Biochemist: The target is an NADPH-dependent FMN reductase family protein from Clostridium: MRNILIIVDGNNDDARLKEEIVNEIRNYFKKDYNTDFIYLDKMNLKGCLGCFKCWTKTPGECIIKDDNEIKNRLFIEADYVIFVSKISYGMYSASFKVALDRIIPNISPFFKIINGEMHHRKRYNKDFKILTIGYSSNLLIDEKKTFEEIVKRNMINLHSKKNGVLVLESFNDLGKRIFNELESFCEVN

The starting design is a 63-residue minibinder: MSFFENFLKKLKIAIKLLKKLKKAFLKRIEQGKENGEDLKEVVKKMTKKFGEVVKHHFILQLN

Backbone model:
């Protein structure tokens, strides 16, 4: 049985649109999947300190002990990951960015920035499959373009070869658009 | 790539991202003005939200 992780931002703007997106995702995975939902407004997550101790002192582990440990365990165990974030000024929402920054210790603790030689094994030999759903009922075209660009960059950093981005600006055809995207994303190739 | 070279690359990306954030922020201010909103309240509200987004997107991480 495949493991699905959905991470939902804690943003209160566009809450009705977010709720409908989450409901459509829940309905899609209601059968034949082991599905976990993480609601970031219900978690105790501190912001990343930028200290780099997950590289050195506690390799693969963040020194901050909070709800991040369960989130990262589920992330590593998932066959498919779905990010749901409000698009804020073309970026992830603040709450989602906090969670995203705290993932790094578990998936690429040894990104090499040393003289071009790979010295250390990755903590996890896994190609993460990540679909990012961005939503905003009042979206500027430049904000959509920016969001798609930063998601693409982040998928490279997360070593996610199978990935996608879906930008949802309204309730129009919401169920159909989400269904079609999930069909394509979950397709075995 | 050396640690210093990778840091400079990430800094350049962060600066480009900040420029995009500024552009989006200014357009949101203009949109509020066009909608007949109180400009002082629009700027105050949007500056707070913008600050939170900037804060969390420019913490240097292993990305």
């Amino acid at each position: 049985m495949r493991n699905i992780l959905i991470i939902v931002d804690g943003n209160n703007d566009d809450a009705r649109l977010k709720e409908e997106i989450v409901n459509e995702i829940r309905n899609y995975f209601k059968k034949d999947y082991n599905t976990d939902f993480i609601y970031l407004d219900k978690m105790n997550l501190k912001g990343c300190l930028g200290c780099f101790k997950c590289w050195t002192k506690t390799p693969g582990e963040c020194i901050i002990k909070d709800d991040n440990e369960i989130k990262n365990r589920l992330f590593i165990e998932a066959d498919y990951v779905i990010f749901v974030s409000k698009i804020s000024y073309g970026m992830y929402s603040a709450s989602f960015k906090v969670a995203l920054d705290r993932i790094i210790p578990n998936i690429s603790p040894f990104f090499k920035i040393i003289n071009g030689e790979m010295h250390h094994r990755k903590r996890y030999n896994k190609d993460f499959k990540i679909l990012t759903i961005g939503y905003s009922s009042n979206l500027l075209i430049d904000e959509k373009k920016t969001f798609e660009e930063i998601v693409k960059r982040n998928m490279i950093n997360l070593h996610s070869k199978k990935n996608g981005v879906l930008v949802l600006e309204s309730f129009n055809d919401l169920g159909k658009r989400i269904f079609n995207e999930l069909e394509s994303f979950c397709e075995v190739n | 790539m050396s640690f210093f070279e990778n840091f400079l690359k990430k800094l350049k990306i962060a600066i480009k991202l900040l420029k995009k954030l500024k552009k989006a922020f200014l357009k949101r201010i203009e949109q509020g003005k066009e909608n007949g909103e109180d400009l002082k309240e629009v700027v105050k509200k949007m500056t707070k939200k913008f600050g939170e987004v900037v804060k969390h997107h420019f913490i240097l991480q292993l990305n």

How does it sit?

Structural biologist: All structures and binding effects here are computed, with no experimental test. The binder's first helix lays Leu17, Leu21 and Phe25 over the target's Tyr89 and Met91, while its basic residues pair with target Asp142, Glu143 and Glu149. The second helix also flanks Tyr89, and the tail reaches target Phe52 and Ile104.

Biochemist: What does Asn6→Leu do?

Structural biologist: It is predicted to stabilize the complex, and this design becomes the incumbent, the best so far. Asn6, in the first helix, has no lasting partner, whereas leucine rests against target Phe111. A more hydrophobic residue, better suited to a helix, may be what helps.

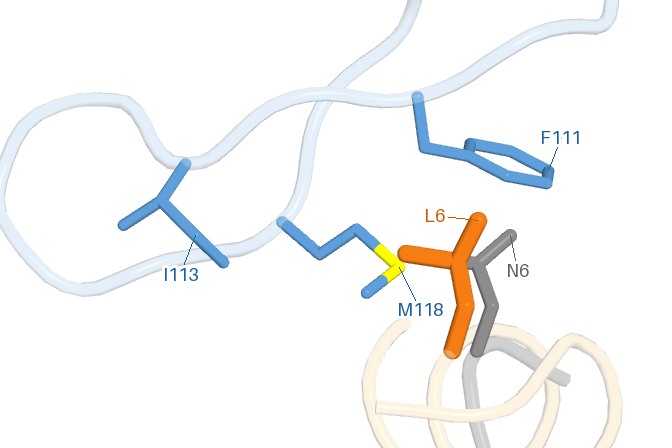
Asn6→Leu, with the old side chain gray, the new one orange, and target Phe111, Ile113 and Met118 blue. The close-ups each come from a single predicted structure, whose polar contacts are dashed; only those that persist from model to model count as bonds in the text.

Biochemist: And His56→Ile, in the second helix?

Structural biologist: That design is expected to be a far weaker binder. His56 lies against target Ala94, Lys97 and Val98, and its backbone hydrogen-bonds to Lys97. With isoleucine the binder cannot be placed reliably, so I can only suspect that a branched aliphatic group is a poor substitute for the flat, polar ring.

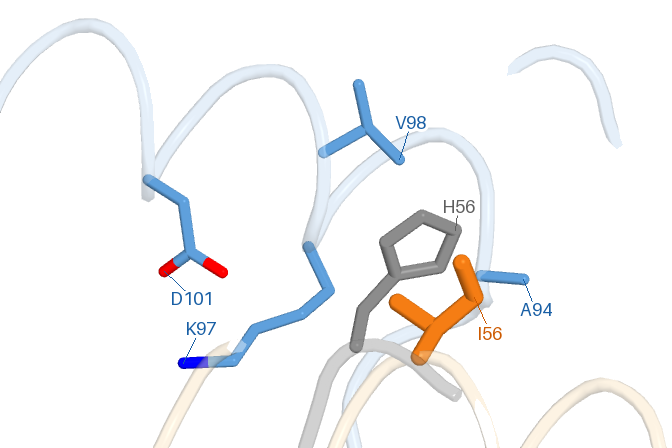
His56→Ile with target Ala94, Lys97, Val98 and Asp101.

Biochemist: What about Met46→His, in the same helix?

Structural biologist: It is predicted to stabilize the complex greatly, giving a new incumbent. Met46 hydrogen-bonds to target Tyr89 only through its backbone. Histidine uses its side chain to bond with that tyrosine and also lies against it, as binder Lys49 now does. The side-chain hydrogen bond plausibly contributes to the gain.

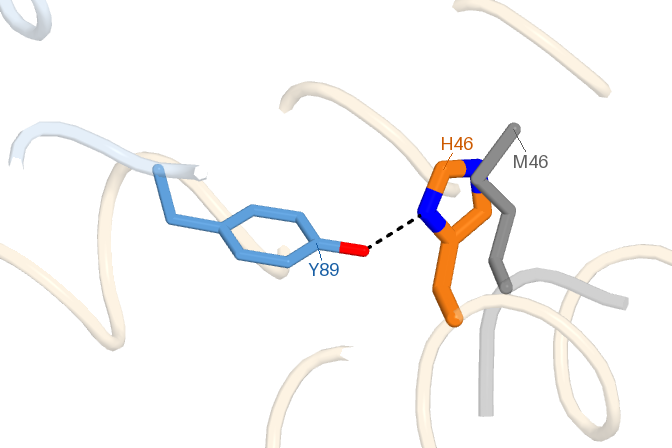
Met46→His beside target Tyr89.

Biochemist: How does His46→Glu compare?

Structural biologist: Predicted stability is about the same, so histidine stays. The binder shifts, and glutamate gives up the packing but hydrogen-bonds to target Tyr89 through both backbone and side chain. This suggests that a polar partner for the tyrosine matters more than a ring.

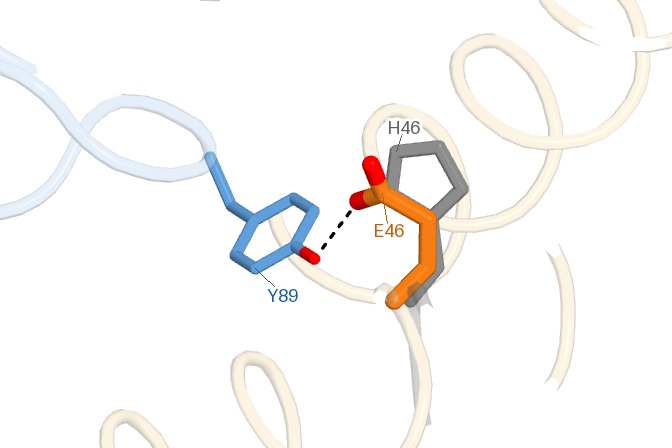
His46→Glu beside target Tyr89.

Biochemist: What happens with Phe25→Trp + Ile59→Val + Asn63→Tyr?

Structural biologist: This design is expected to be a stronger binder and becomes the incumbent. Trp25 covers target Tyr89 as phenylalanine did. In the tail, position 59 moves from target Phe52 to Cys48 and Asp101, while Tyr63, like the asparagine, only grazes the surface. The binder settles differently, bringing its Phe3 onto Phe52. No single substitution can take the credit.

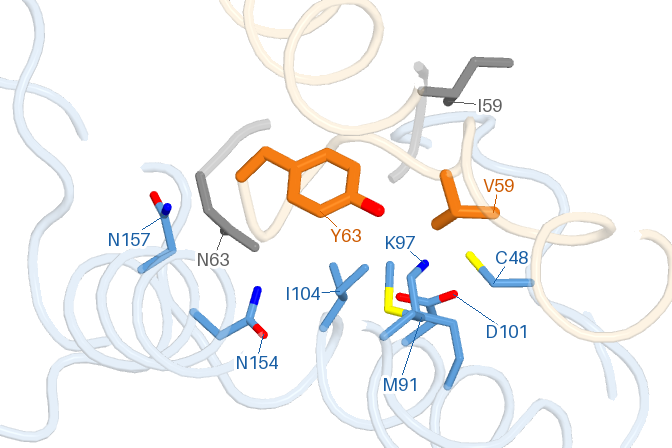
Asn63→Tyr + Ile59→Val with target Cys48, Met91, Lys97, Asp101 and Asn157.

Biochemist: And Trp25→Phe + His46→Met + Gln61→Met?

Structural biologist: Together they are predicted to destabilize the complex severely. Phe25 still meets target Tyr89, but Met46 loses the hydrogen bonds to it. The incumbent's Gln61, in the tail, nestles among target Gly50, Phe52, Trp55 and Ile104, whereas Met61 finds no lasting hold. Either loss could matter, and their shares cannot be separated.

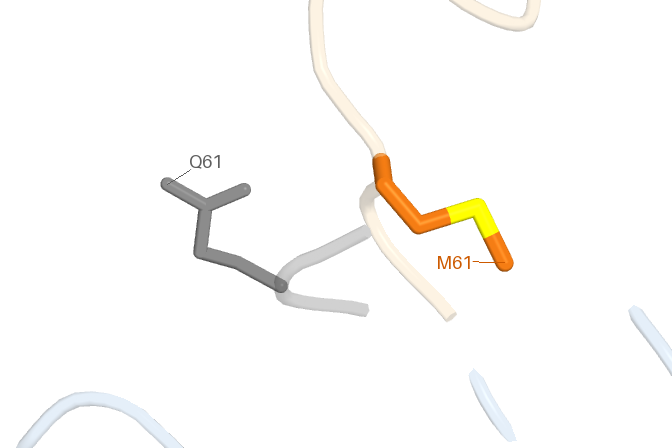
Gln61→Met, with the old binder overlaid on the new pose and no target residue near enough to draw.

Biochemist: What of Phe3→Val + Ala24→Met + Lys49→Asp?

Structural biologist: A much weaker binder is expected. Val3 loses target Phe52, and Met24 adds bulk where alanine fits against target Tyr89 and Glu143, reaching Asp142 too. Asp49 replaces a salt bridge to target Asp13 with a nearby like charge. Repulsion is a reasonable suspect, though it is not isolated here.

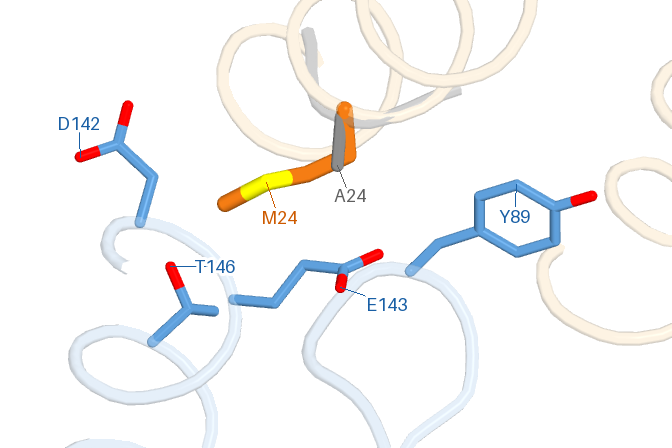
Ala24→Met with target Tyr89, Asp142, Glu143 and Thr146.

Biochemist: How does Leu62→Asn fare in the tail?

Structural biologist: It is predicted to destabilize the complex. Leucine sits among target Leu100, Ile104, Asn157 and Leu158. Asparagine keeps the backbone hydrogen bonds to target Asn154 and Asn157 and adds a bond to Asp101, but retains packing only with Ile104. The new bond apparently cannot repay the lost hydrophobic contact.

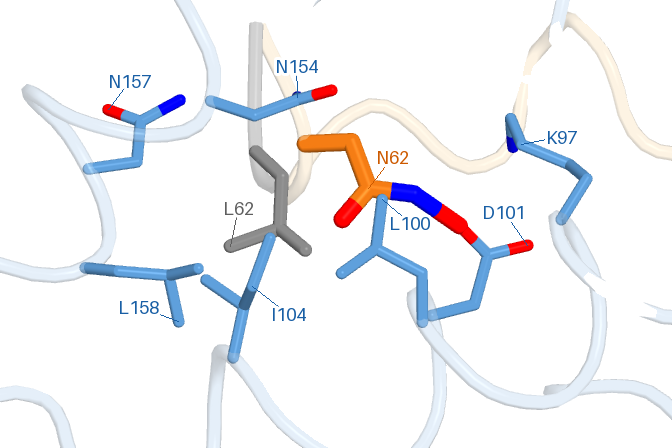
Leu62→Asn with target Leu100, Asp101, Ile104, Asn154, Asn157 and Leu158.

Biochemist: And next door, Gln61→Lys?

Structural biologist: That alone is expected to make a far weaker binder. Lysine leaves the glutamine's niche around target Phe52 and Trp55 and merely brushes Asn157, while some first-helix contacts also go. That largely nonpolar niche probably accommodates a neutral amide better than a longer, charged chain.

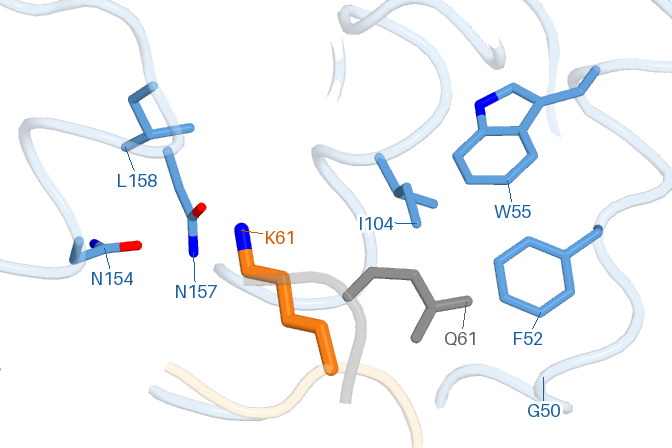
Gln61→Lys with target Gly50, Phe52, Trp55, Ile104 and Asn157.

Biochemist: What does Leu21→Ala do in the first helix?

Structural biologist: The prediction is that it destabilizes the complex. Leucine spans target Gly90 and Met91, but alanine reaches only Met91. The binder shifts, and its Gln61 loses target Phe52 and Trp55, so leucine's bulk may help seat the whole binder.

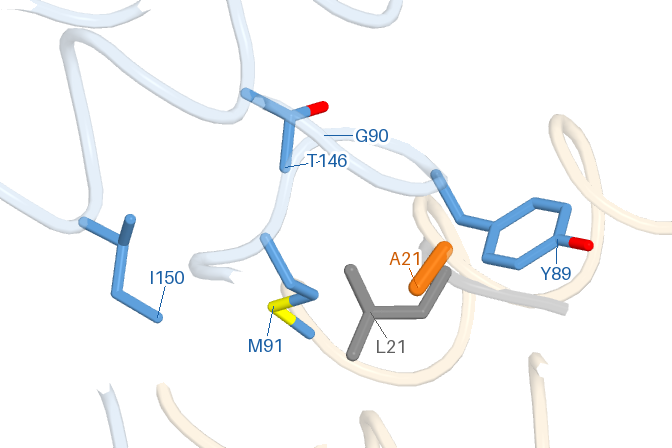
Leu21→Ala with target Tyr89, Gly90, Met91, Thr146 and Ile150.

Biochemist: What about Tyr63→Phe?

Structural biologist: A weaker binder is expected. Tyrosine only skims the target around Met91, Lys97 and Asn154, while phenylalanine, lacking the hydroxyl, settles onto Met91 and Ile150. That closer packing does not explain the result, though binder Phe3 and Val59 lose their contacts, which may contribute.

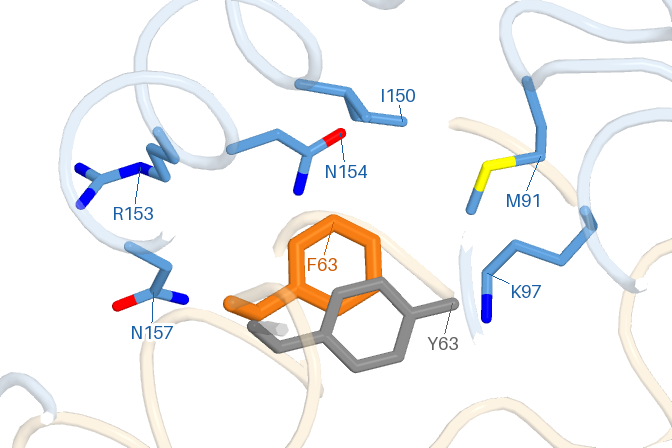
Tyr63→Phe with target Met91, Lys97, Ile150, Arg153, Asn154 and Asn157.

Biochemist: And Leu6→Ile?

Structural biologist: Predicted binding is essentially unchanged, and leucine stays. Isoleucine does not maintain the contact with target Phe111, so that contact seems dispensable and is unlikely to be the whole reason leucine outdoes asparagine.

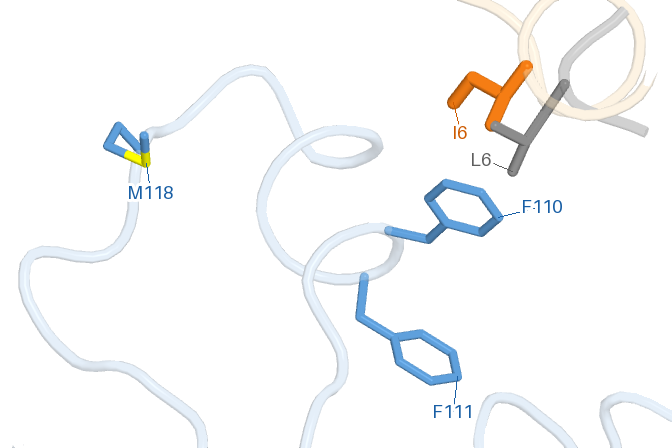
Leu6→Ile with target Phe110, Phe111 and Met118.

Biochemist: How about Lys49→Glu + Val59→Phe + Gln61→Phe?

Structural biologist: The combination is predicted to destabilize the complex greatly. Glu49 gains a hydrogen bond to target Tyr89 but turns the Asp13 salt bridge into a meeting of like charges. Phe59 trades target Cys48 and Asp101 for Gly50 and a backbone bond to Lys97, and Phe61 vacates the glutamine's niche. Charge repulsion and oversized tail residues could both contribute.

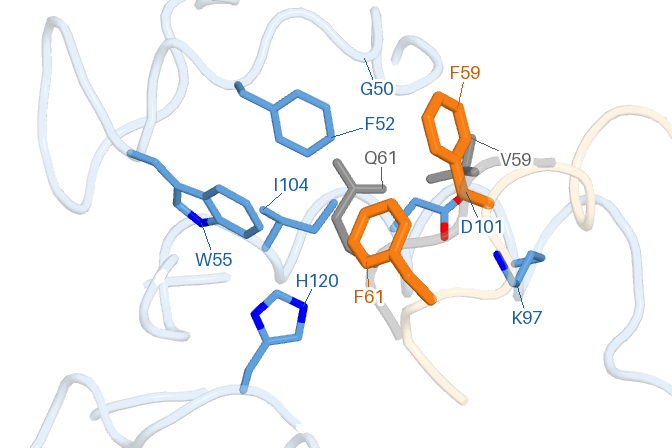
Gln61→Phe + Val59→Phe with target Gly50, Phe52, Trp55, Lys97, Asp101, Ile104 and His120.

Biochemist: What does Leu17→Ile change?

Structural biologist: The design is expected to bind about as well, so the incumbent stands. Leucine, in the first helix, touches target Glu149 and Ile150, while isoleucine keeps only Ile150. Preserving that hydrophobic contact may be enough.

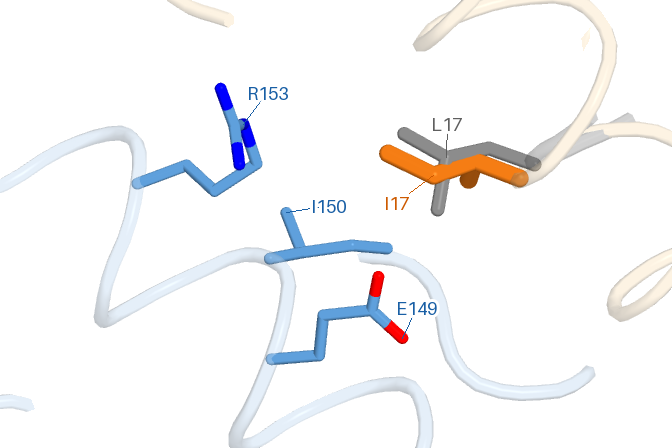
Leu17→Ile with target Glu149, Ile150 and Arg153.

Biochemist: And Tyr63→Ser?

Structural biologist: It is predicted to destabilize the complex. Serine replaces tyrosine's light contacts with a backbone hydrogen bond to target Arg153, while binder Phe3 and Val59 again lose target Phe52 and Cys48, respectively. Neither ring nor hydroxyl alone seems to match tyrosine, though the local contacts do not show why.

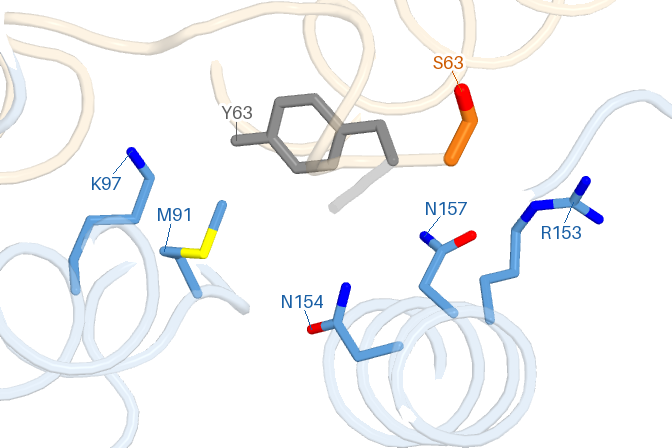
Tyr63→Ser with target Met91, Lys97, Arg153, Asn154 and Asn157.

Biochemist: Which design comes out best overall?

Structural biologist: The one carrying Asn6→Leu + Phe25→Trp + Met46→His + Ile59→Val + Asn63→Tyr. Its interface is modeled with confidence, and it is expected to be a far stronger binder than the start: MSFFELFLKKLKIAIKLLKKLKKAWLKRIEQGKENGEDLKEVVKKHTKKFGEVVKHHFVLQLY

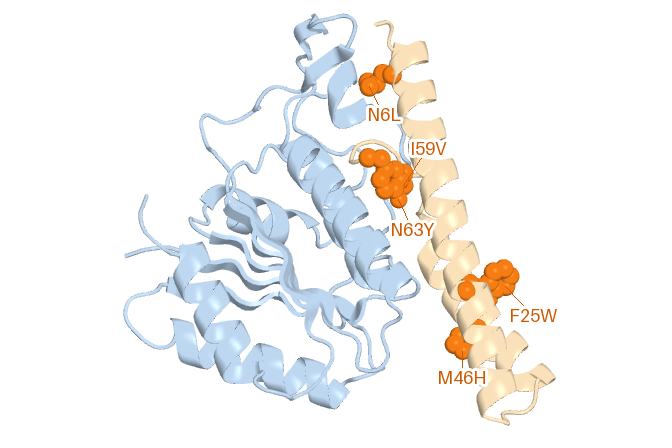
The final complex, with the target pale blue, the binder pale orange and side chains that differ from the start as orange spheres.

Biochemist: So what does this target want from a binder?

Structural biologist: The predictions favor surrounding target Tyr89 through Met91, with a hydrogen-bonding histidine or glutamate at binder position 46 and leucine's bulk at 21. Further along the binder, they favor histidine at 56, glutamine at 61 for the niche by target Phe52 and Trp55, leucine at 62 for the adjoining hydrophobic patch, and tyrosine at 63. Binder positions 6 and 17 accept leucine or isoleucine.

They disfavor shrinking position 21 or placing isoleucine at 56, lysine at 61 or asparagine at 62. They also lean toward lysine over an acid at 49, opposite target Asp13, although that evidence comes only from combined substitutions.